# Nanobody edits at the surface of a lipocalin-like protein

The target was a lipocalin-like domain-containing protein from Nectriaceae.

Target sequence: MAAPAEKTITDFSGKWLLNKNLSDSSEPILALQGIGYLTRKGIGLASITIDVNQYNAPPKPPNTSTDVFTHVDITQTASGLSSTQENRCLDFEEREHSDWLFGAVKGRSRFITLDEVEDDFLKEGWLVEGEGKFIQSIAESVDNGWVATQIWGFEEIKGERRYVRHIVVTKGDKRVTAKLIYDYQG

Starting nanobody, numbered sequentially along the chain: QVQLVESGGGLVQAGGSLRLSCAASGFTLKDDISWWYRQAPGKEREWVAAISSIFGGTWYADSVKGRFTISRDNAKNTVYLQMNSLKPEDTAVYYCNVLEGIDDDEYEEYWGQGTQVTVSA

A model of the two together, with the target as the first chain:
Amino acid sequence: MAAPAEKTITDFSGKWLLNKNLSDSSEPILALQGIGYLTRKGIGLASITIDVNQYNAPPKPPNTSTDVFTHVDITQTASGLSSTQENRCLDFEEREHSDWLFGAVKGRSRFITLDEVEDDFLKEGWLVEGEGKFIQSIAESVDNGWVATQIWGFEEIKGERRYVRHIVVTKGDKRVTAKLIYDYQG
Amino acid sequence: QVQLVESGGGLVQAGGSLRLSCAASGFTLKDDISWWYRQAPGKEREWVAAISSIFGGTWYADSVKGRFTISRDNAKNTVYLQMNSLKPEDTAVYYCNVLEGIDDDEYEEYWGQGTQVTVSA
């Protein structure tokens, strides 16, 4: 399902389903991130859903500001496997998180404009809406040497407005990319 | 010698049941994903069900959800497909396929010879 007009990068709470027919394969980025072959095959069989809760609140430690920041709390579920939590405070402070799939990861996130984005794959293709904001998510593996940089926004895909993530994963001299496209579920 | 041998196919009337077996020899089903595939005459081979030893998850194609159940018996080194409420559209040769993990990035793939399932109206 296309993204409703009221779902924007500043308010996209709801349930979203990865559209595997429209998306690039996750295989190359998972492989570079060190995910084993059988686990990647299981992810390929799974339905991938995200449950997004976006809200405004004071920041979390270590940020001691009294200002209000946007938070995006995401439960990502892979059917027949497990789930992960991606709880983001958009203050660009680095926070460490660990999960069953990626191990220990240092994450930081913020609102960003495309003028601030350097990588062409991350910059291209977007619908520029409202104040021209996007979400940047950067995850650095503590132990495995990869960095995943994502831009989240909305794009016109085959004539329909969709929530999209552009993902670049680097490790040493290697760079792989994927575009992930989501259906709104409600 | 590594072998996958399917059995349990046959002729059954619509609405009936069959249980397919895939017996593995020459390796142990422990770090694997096992599939059942099927191929009807003139059609491409399609996956039907999968089971993972790693996470214990099972997955089904939409055309068989609620009617078929994949399972395994580690003591017998065997994967099963229980097929209930069979339809003429389920008529096909059914193949067992196993991906055995060797290490994080290496695998072996094994196929059985297939077993015929024919569902009469």
């Amino acid at each position: 399902m296309a993204a409703p007009a009221e779902k924007t990068i500043t308010d996209f709470s709801g349930k979203w389903l990865l559209n595997k027919n429209l998306s690039d394969s996750s295989e190359p980025i998972l492989a570079l991130q060190g995910i084993g072959y059988l686990t990647r095959k299981g992810i390929g069989l799974a339905s991938i859903t995200i449950d997004v809760n976006q809200y405004n609140a004071p920041p979390k430690p270590p940020n001691t500001s009294t200002d209000v920041f946007t938070h995006v709390d995401i439960t990502q579920t892979a059917s027949g496997l497990s789930s992960t939590q991606e709880n983001r405070c958009l203050d660009f402070e680095e926070r460490e998180h660990s999960d069953w799939l990626f191990g220990a990861v240092k994450g930081r996130s913020r609102f960003i404009t495309l003028d601030e984005v350097e990588d062409d794959f991350l910059k291209e293709g977007w619908l520029v809406e409202g104040e021209g904001k996007f979400i940047q998510s950067i995850a650095e593996s503590v132990d495995n040497g990869w960095v995943a940089t994502q831009i989240w926004g909305f794009e016109e895909i085959k004539g329909e407005r969709r929530y999209v993530r552009h993902i670049v994963v680097t490790k040493g001299d290697k760079r792989v990319t994927a575009k992930l496209i989501y259906d709104y579920q409600g | 010698q590594v072998q996958l041998v399917e059995s349990g196919g046959g002729l059954v009337q619509a609405g009936g049941s069959l249980r397919l077996s895939c017996a593995a020899s020459g390796f142990t089903l422990k770090d694997d994903i096992s599939w059942w595939y099927r191929q009807a005459p003139g059609k491409e081979r399609e996956w039907v069900a999968a089971i993972s030893s790693i996470f214990g998850g099972t997955w089904y194609a939409d055309s068989v959800k609620g009617r078929f159940t994949i399972s395994r018996d580690n003591a017998k080194n065997t994967v099963y497909l229980q097929m209930n409420s069979l339809k003429p559209e389920d008529t096909a040769v059914y193949y067992c396929n196993v991906l055995e993990g060797i290490d994080d990035d290496e695998y072996e793939e094994y196929w059985g010879q297939g077993t015929q399932v024919t569902v009469s109206a």

All structures were modelled, and every verdict on binding came from computation rather than measurement.

## CDR1 and CDR2 along the target helix and strand

The first mutant, p.Asp32Glu + p.Phe55Tyr + p.Gly101Ser, was a far poorer predicted binder than the starting design. Phe55 in CDR2 had rested against target Thr39, Leu81 and Trp100, while Asp32 in CDR1 and Gly101 in CDR3 only grazed target Leu38. An added hydroxyl may have suited that largely nonpolar patch badly, but the mutant could not be placed reliably, leaving the cause open.

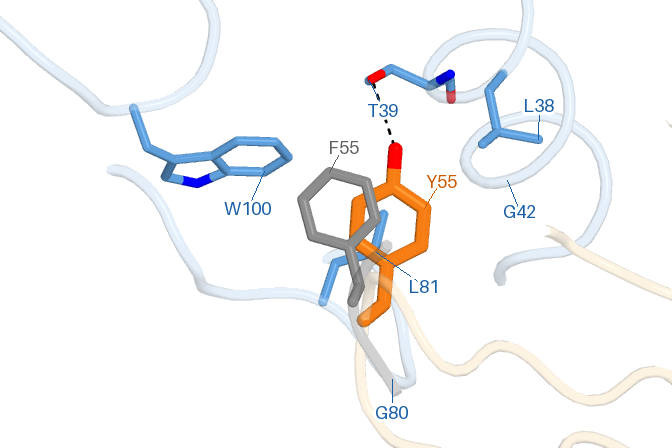
The p.Phe55Tyr edit near target Thr39, Leu81 and Trp100, with the old side chain in gray, the new one in orange and target residues in blue. In every panel, a dashed line is a polar contact in that particular model; the discussion ignores those that don't recur across predictions.

A large predicted loss followed p.Trp35Tyr + p.Ile54Glu + p.Trp59Met, which gave no dependable complex. Trp35 had leaned on target Leu45, and Ile54 on target Leu38. Trp59 had spanned target Gly42, Leu45, Gly80 and Leu81 and hydrogen-bonded to the backbone of target Ser79. Shrinking both tryptophans and putting a charge beside a leucine plausibly weakened this hydrophobic surface.

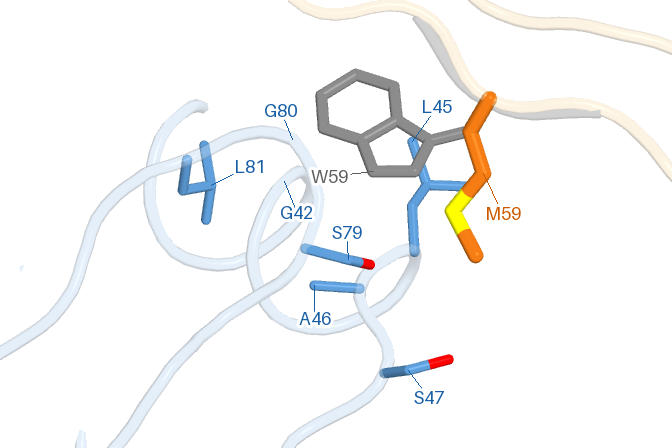
The p.Trp59Met edit, laid onto the starting pose, near target Leu45, Ser79 and Leu81.

## CDR3 beside target Tyr37 and Arg40

The pair p.Leu99Glu + p.Asp104Gln was expected to reduce affinity sharply. In the starting design, still the current lead, Leu99 lay against target Tyr37 and Lys41, and the backbone of Asp104 hydrogen-bonded to that of target Tyr37. The mutant's position was too uncertain to show what either new side chain did, so the contacts offered no explanation.

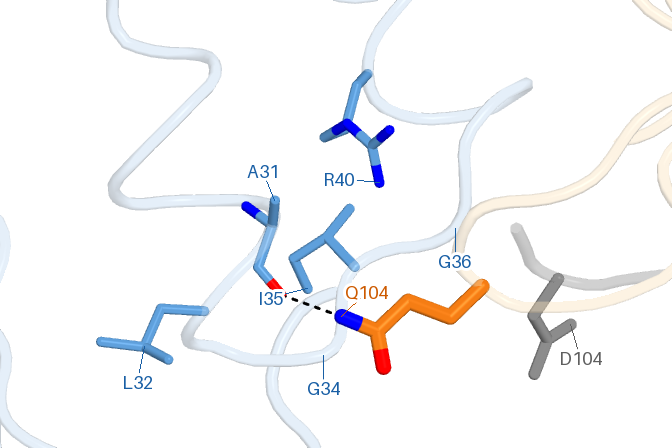
The p.Asp104Gln edit near target Ala31, Gly34 and Arg40.

With p.Asp104Tyr + p.Asp105Tyr, the nanobody became a much poorer predicted binder and had no clear placement. Asp105 had formed a salt bridge with target Arg40, which a neutral tyrosine cannot reproduce. Two bulky rings might also have disturbed the backbone pairing between residue 104 and target Tyr37.

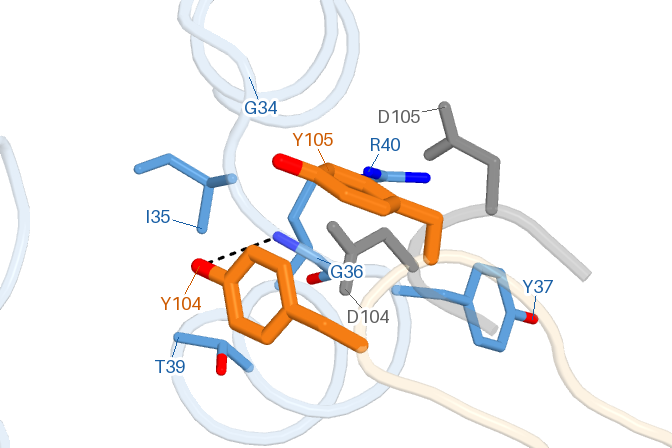
The p.Asp104Tyr + p.Asp105Tyr edits near target Gly36, Tyr37 and Arg40.

## Aromatic side chains and their neighbours

Combining p.Trp35Val + p.Trp59His produced a large predicted loss. Both tryptophans had met target Leu45, and valine and histidine offer much less nonpolar surface. Histidine can donate a hydrogen bond but probably could not bridge the target's helix and strand as Trp59 had. No trustworthy complex was available to check this.

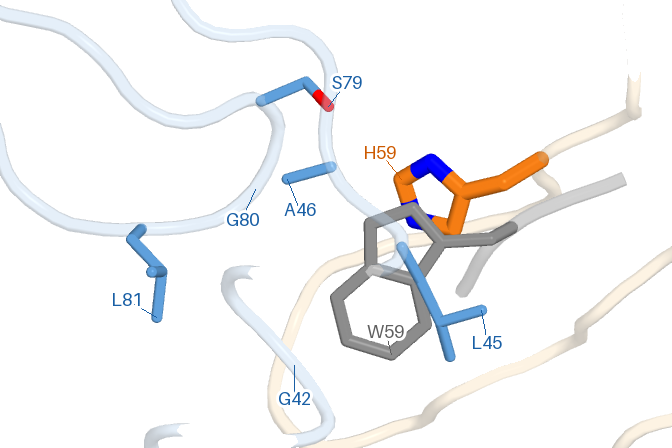
The p.Trp59His edit near target Leu45, Ser79 and Leu81.

The mutant p.Ile54Tyr + p.Gly57Ile + p.Tyr107Leu was expected to reduce affinity greatly, and its orientation was unresolved. Ile54 had touched target Leu38, Gly57 had skirted target Gly80, and Tyr107 in CDR3 had lain against target Tyr37. Crowding in CDR2 and the loss of contact between the tyrosine rings were both possible causes.

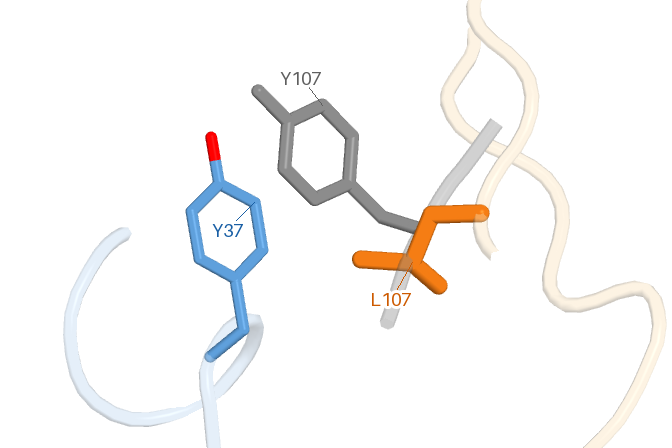
The p.Tyr107Leu edit, laid onto the starting pose, beside target Tyr37.

For p.Asp32Leu + p.Asp104Glu + p.Tyr107Asn, the result was a far poorer predicted binder. Asp32 had been marginal to the interface, and glutamate could in principle keep the backbone bond at position 104. That made the small, polar Asn107 a reasonable suspect, since it would cover little of target Tyr37, although no credible binding geometry emerged.

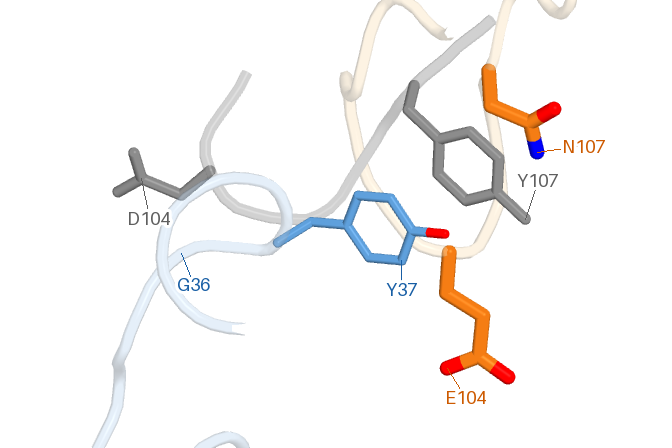
The p.Asp104Glu + p.Tyr107Asn edits, laid onto the starting pose, near target Gly36 and Tyr37.

Introducing p.Trp35Asp + p.Trp59Asn + p.Leu99Ile brought a steep predicted loss and no settled complex. Small polar groups replaced the rings around target Leu45, probably leaving it without a hydrophobic partner. Any effect of the milder edit at Leu99, next to target Tyr37 and Lys41, could not be separated out.

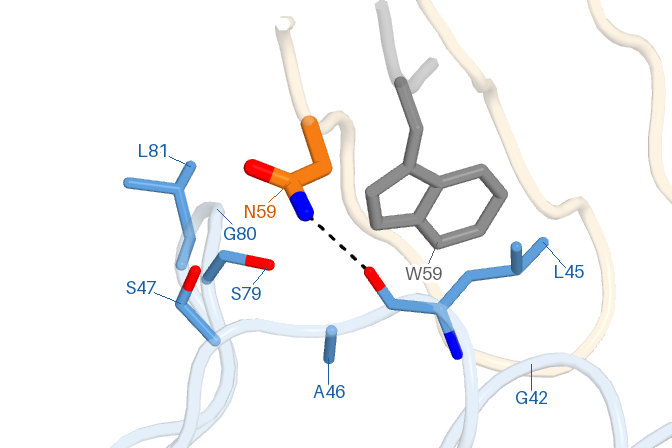
The p.Trp59Asn edit near target Gly42, Leu45 and Leu81.

The combination p.Gly101Phe + p.Tyr107Ile was a much poorer predicted binder. Gly101 had sat just within reach of target Leu38, where a phenyl ring may have been too large, and isoleucine lacked the flat face that Tyr107 had presented to target Tyr37. Both readings were tentative because the mutant could not be positioned with confidence.

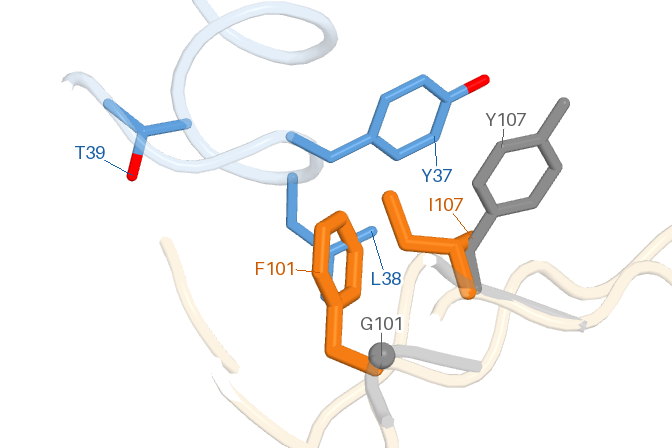
The p.Gly101Phe + p.Tyr107Ile edits, laid onto the starting pose, near target Tyr37 and Leu38.

Together, p.Phe55Ala + p.Asp104Ser + p.Tyr107Leu were expected to reduce affinity severely, and the modelled arrangement was unreliable. Alanine could hardly fill the space Phe55 had occupied among target Thr39, Leu81 and Trp100. The other edits altered residues that had met target Tyr37, so separate parts of the interface may have weakened at once.

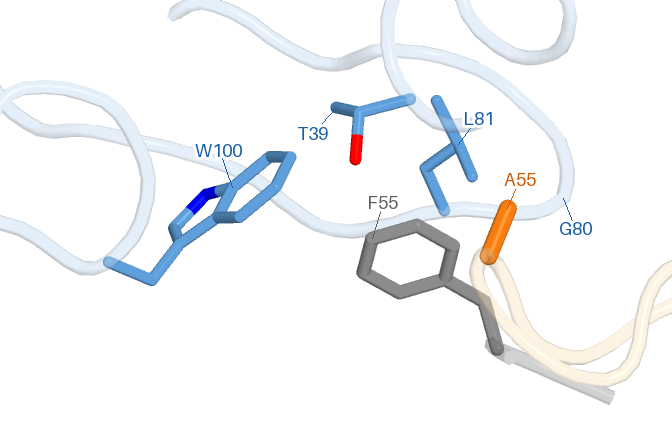
The p.Phe55Ala edit, laid onto the starting pose, near target Thr39, Leu81 and Trp100.

## The surface around target Tyr37 and Leu38

The mutant p.Asp31Asn + p.Ser52Ile + p.Asp104Gln was a better predicted binder and replaced the starting design as the current lead. Gln104 kept the backbone bond with target Tyr37, lay against target Gly34 and added a hydrogen bond to the backbone of target Ala31. Its longer, neutral side chain can donate such a bond, whereas aspartate normally cannot. Ile52 in CDR2 reached target Leu81, where serine had made no steady contact, and Asn31 in CDR1 merely brushed target Leu38, as aspartate had.

Elsewhere, Phe55 gained contact with target Ser82, Trp59 settled against target Ser79, and Gly57 formed a backbone hydrogen bond with target Gly80. Ile54 lost target Leu38, and Leu99 lost target Lys41. Because p.Asp104Gln had also been part of a large predicted loss, no single edit could take the credit.

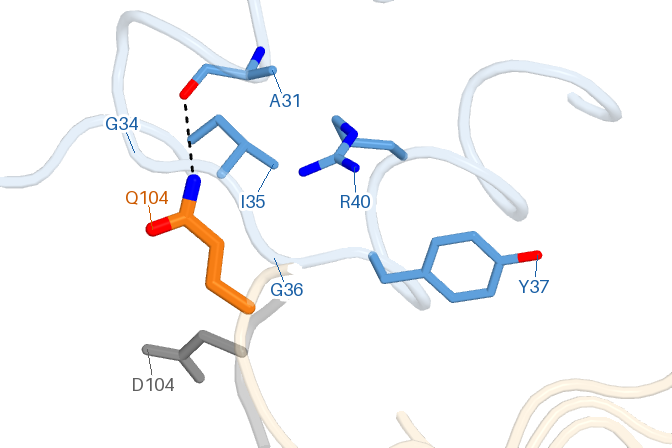
The p.Asp104Gln edit near target Ala31, Gly34 and Tyr37.

Adding p.Leu99Glu + p.Gly101Ala gave a predicted gain, and this mutant became the current lead. Leu99 had only rested on target Tyr37, whereas Glu99 hydrogen-bonded to it and formed a salt bridge with target Lys41. The methyl group of Ala101 turned a glancing approach to target Leu38 into a firm contact. Ile54 also regained that leucine, while Trp59 eased away from target Ser79 but kept its hydrogen bond.

Glu99 and Gln104 had been unfavourable as a pair in the starting design. Their value therefore seemed to depend on the company of Asn31, Ile52 or Ala101.

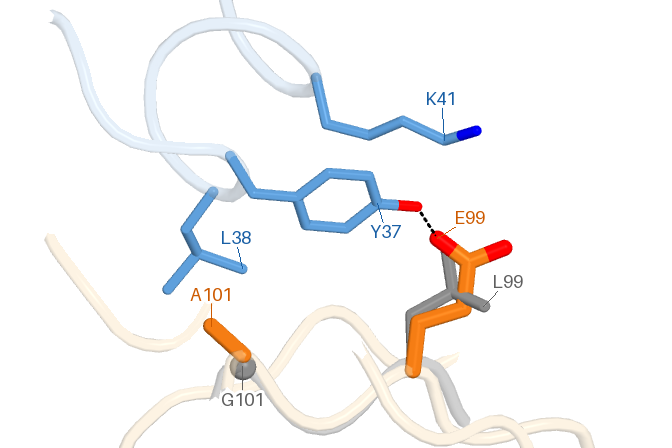
The p.Leu99Glu + p.Gly101Ala edits near target Tyr37, Leu38 and Lys41.

## Positions facing the target helix and the Gly80 loop

Relative to the current lead, p.Ser53Lys + p.Gly57Ser + p.Asp105Glu was expected to reduce affinity. Glu105 preserved the salt bridge with target Arg40, and Ser57 touched target Gly80 and hydrogen-bonded to its backbone, where glycine had now been only in loose contact. Lys53 gave up serine's faint contact with target Leu38.

Nanobody Trp47 and Ala50 gained contact with target Leu45, but Ile54 lost target Thr39, and Phe55 exchanged target Trp100 for Thr39. This shift in CDR2 may have outweighed the new bond, though the mixed contacts did not settle the matter.

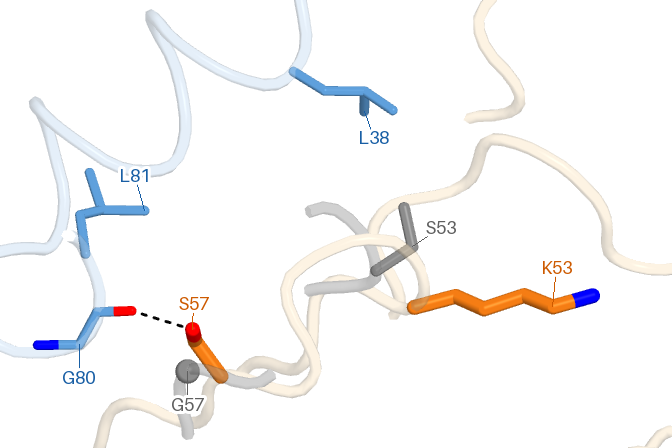
The p.Ser53Lys + p.Gly57Ser edits near target Leu38, Gly80 and Leu81.

A large predicted loss came with p.Ile52Arg + p.Phe55Gly. In the current lead, Ile52 lay against target Leu38, and Phe55 against target Leu81, Ser82 and Trp100. Placing a long, charged side chain by the leucine while deleting the ring probably undid much of this hydrophobic fit, and the mutant had no well-defined binding position.

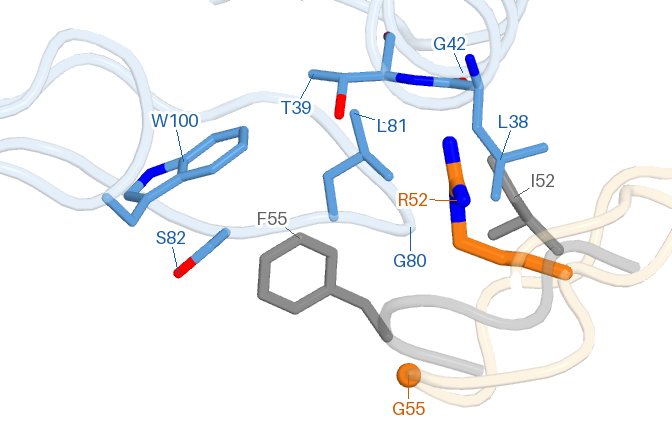
The p.Ile52Arg + p.Phe55Gly edits, laid onto the current lead's pose, near target Leu38, Leu81 and Trp100.

The mutant p.Trp59Val + p.Asp103Leu was a far poorer predicted binder. Val59 kept contact with target Leu45 but lost target Gly42, Gly80 and Leu81, along with the hydrogen bond to target Ser79. Leu103 in CDR3 made no steady contact, where aspartate had skimmed target Tyr37. Ile52 also lost target Leu38, although Phe55 gained target Thr39. The missing indole was the likeliest cause, suggesting that position 59 needed breadth as well as hydrophobicity.

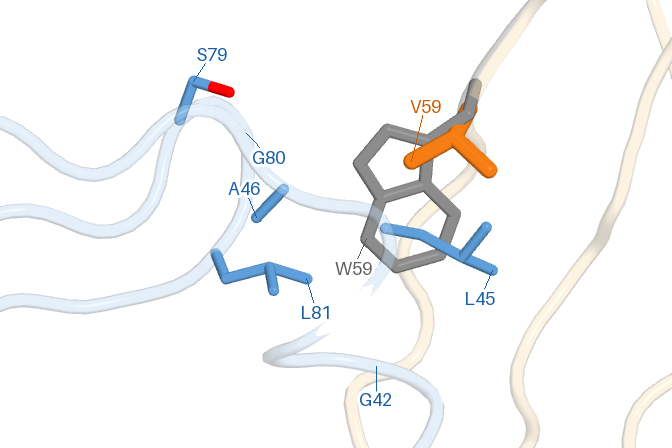
The p.Trp59Val edit near target Leu45, Ser79 and Leu81.

Applying p.Ile54Val + p.Gly57Phe + p.Tyr107Asn was expected to reduce affinity substantially and left the complex undetermined. Valine shortened a side chain that had touched target Leu38 and Thr39, and phenylalanine added bulk close to target Gly80. Asparagine removed the ring facing target Tyr37. Any of these could have contributed.

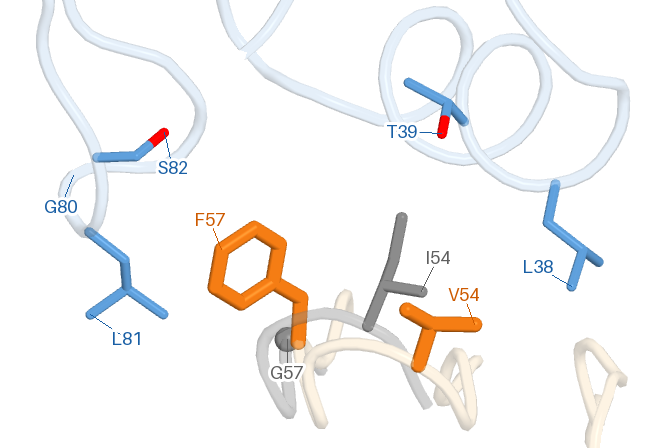
The p.Ile54Val + p.Gly57Phe edits near target Leu38, Thr39 and Gly80.

The edits p.Asp32Gly + p.Glu99Ile resulted in a large predicted loss. Gly32 grazed target Leu38 just as aspartate had. Ile99 still touched target Tyr37, but the glutamate's hydrogen bond to it and salt bridge with target Lys41 were gone. Those polar contacts probably mattered in this background, although glycine might also have loosened CDR1.

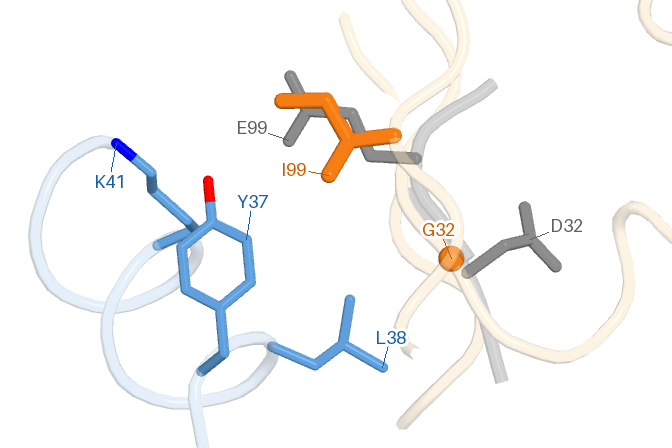
The p.Asp32Gly + p.Glu99Ile edits near target Tyr37, Leu38 and Lys41.

## The interface as a whole

The best design carried p.Asp31Asn + p.Ser52Ile + p.Leu99Glu + p.Gly101Ala + p.Asp104Gln. It was a far better predicted binder than the starting nanobody, with moderate confidence in its modelled interface.

Final sequence: QVQLVESGGGLVQAGGSLRLSCAASGFTLKNDISWWYRQAPGKEREWVAAIISIFGGTWYADSVKGRFTISRDNAKNTVYLQMNSLKPEDTAVYYCNVEEAIDQDEYEEYWGQGTQVTVSA

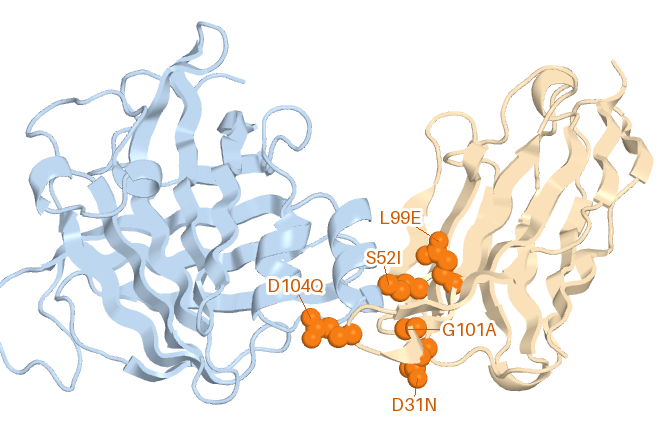
The whole final complex, with the target in pale blue, the nanobody in pale orange and side chains that differ from the start as orange spheres.

The predictions favoured broad hydrophobic cover over the target's helix and neighbouring strand. Nanobody Trp59 spanned target Gly42 to Leu81 across the two elements and bonded to the target Ser79 backbone, with Trp35 sharing target Leu45. Phe55 met target Leu81, Ser82 and Trp100, while Tyr107 faced target Tyr37. Target Leu38 was surrounded by aliphatic side chains from Ile33, Ile52, Ile54 and Ala101.

Around this core, the models favoured matched polar groups. Acids at nanobody positions 99 and 105 paired with target Lys41 and Arg40, respectively. Gln104 reached the target Ala31 backbone while its own backbone bonded to target Tyr37 and Arg40. Glu99 and Gln104 were favoured only alongside the other retained edits.

The predictions argued against replacing the aromatics at nanobody positions 35, 55, 59 and 107, putting charge at 52 or 54, adding bulk at 57 or 101, or removing the acids that faced target Lys41 and Arg40. Since every mutant combined edits, these preferences were inferred from groups of changes rather than isolated at single positions.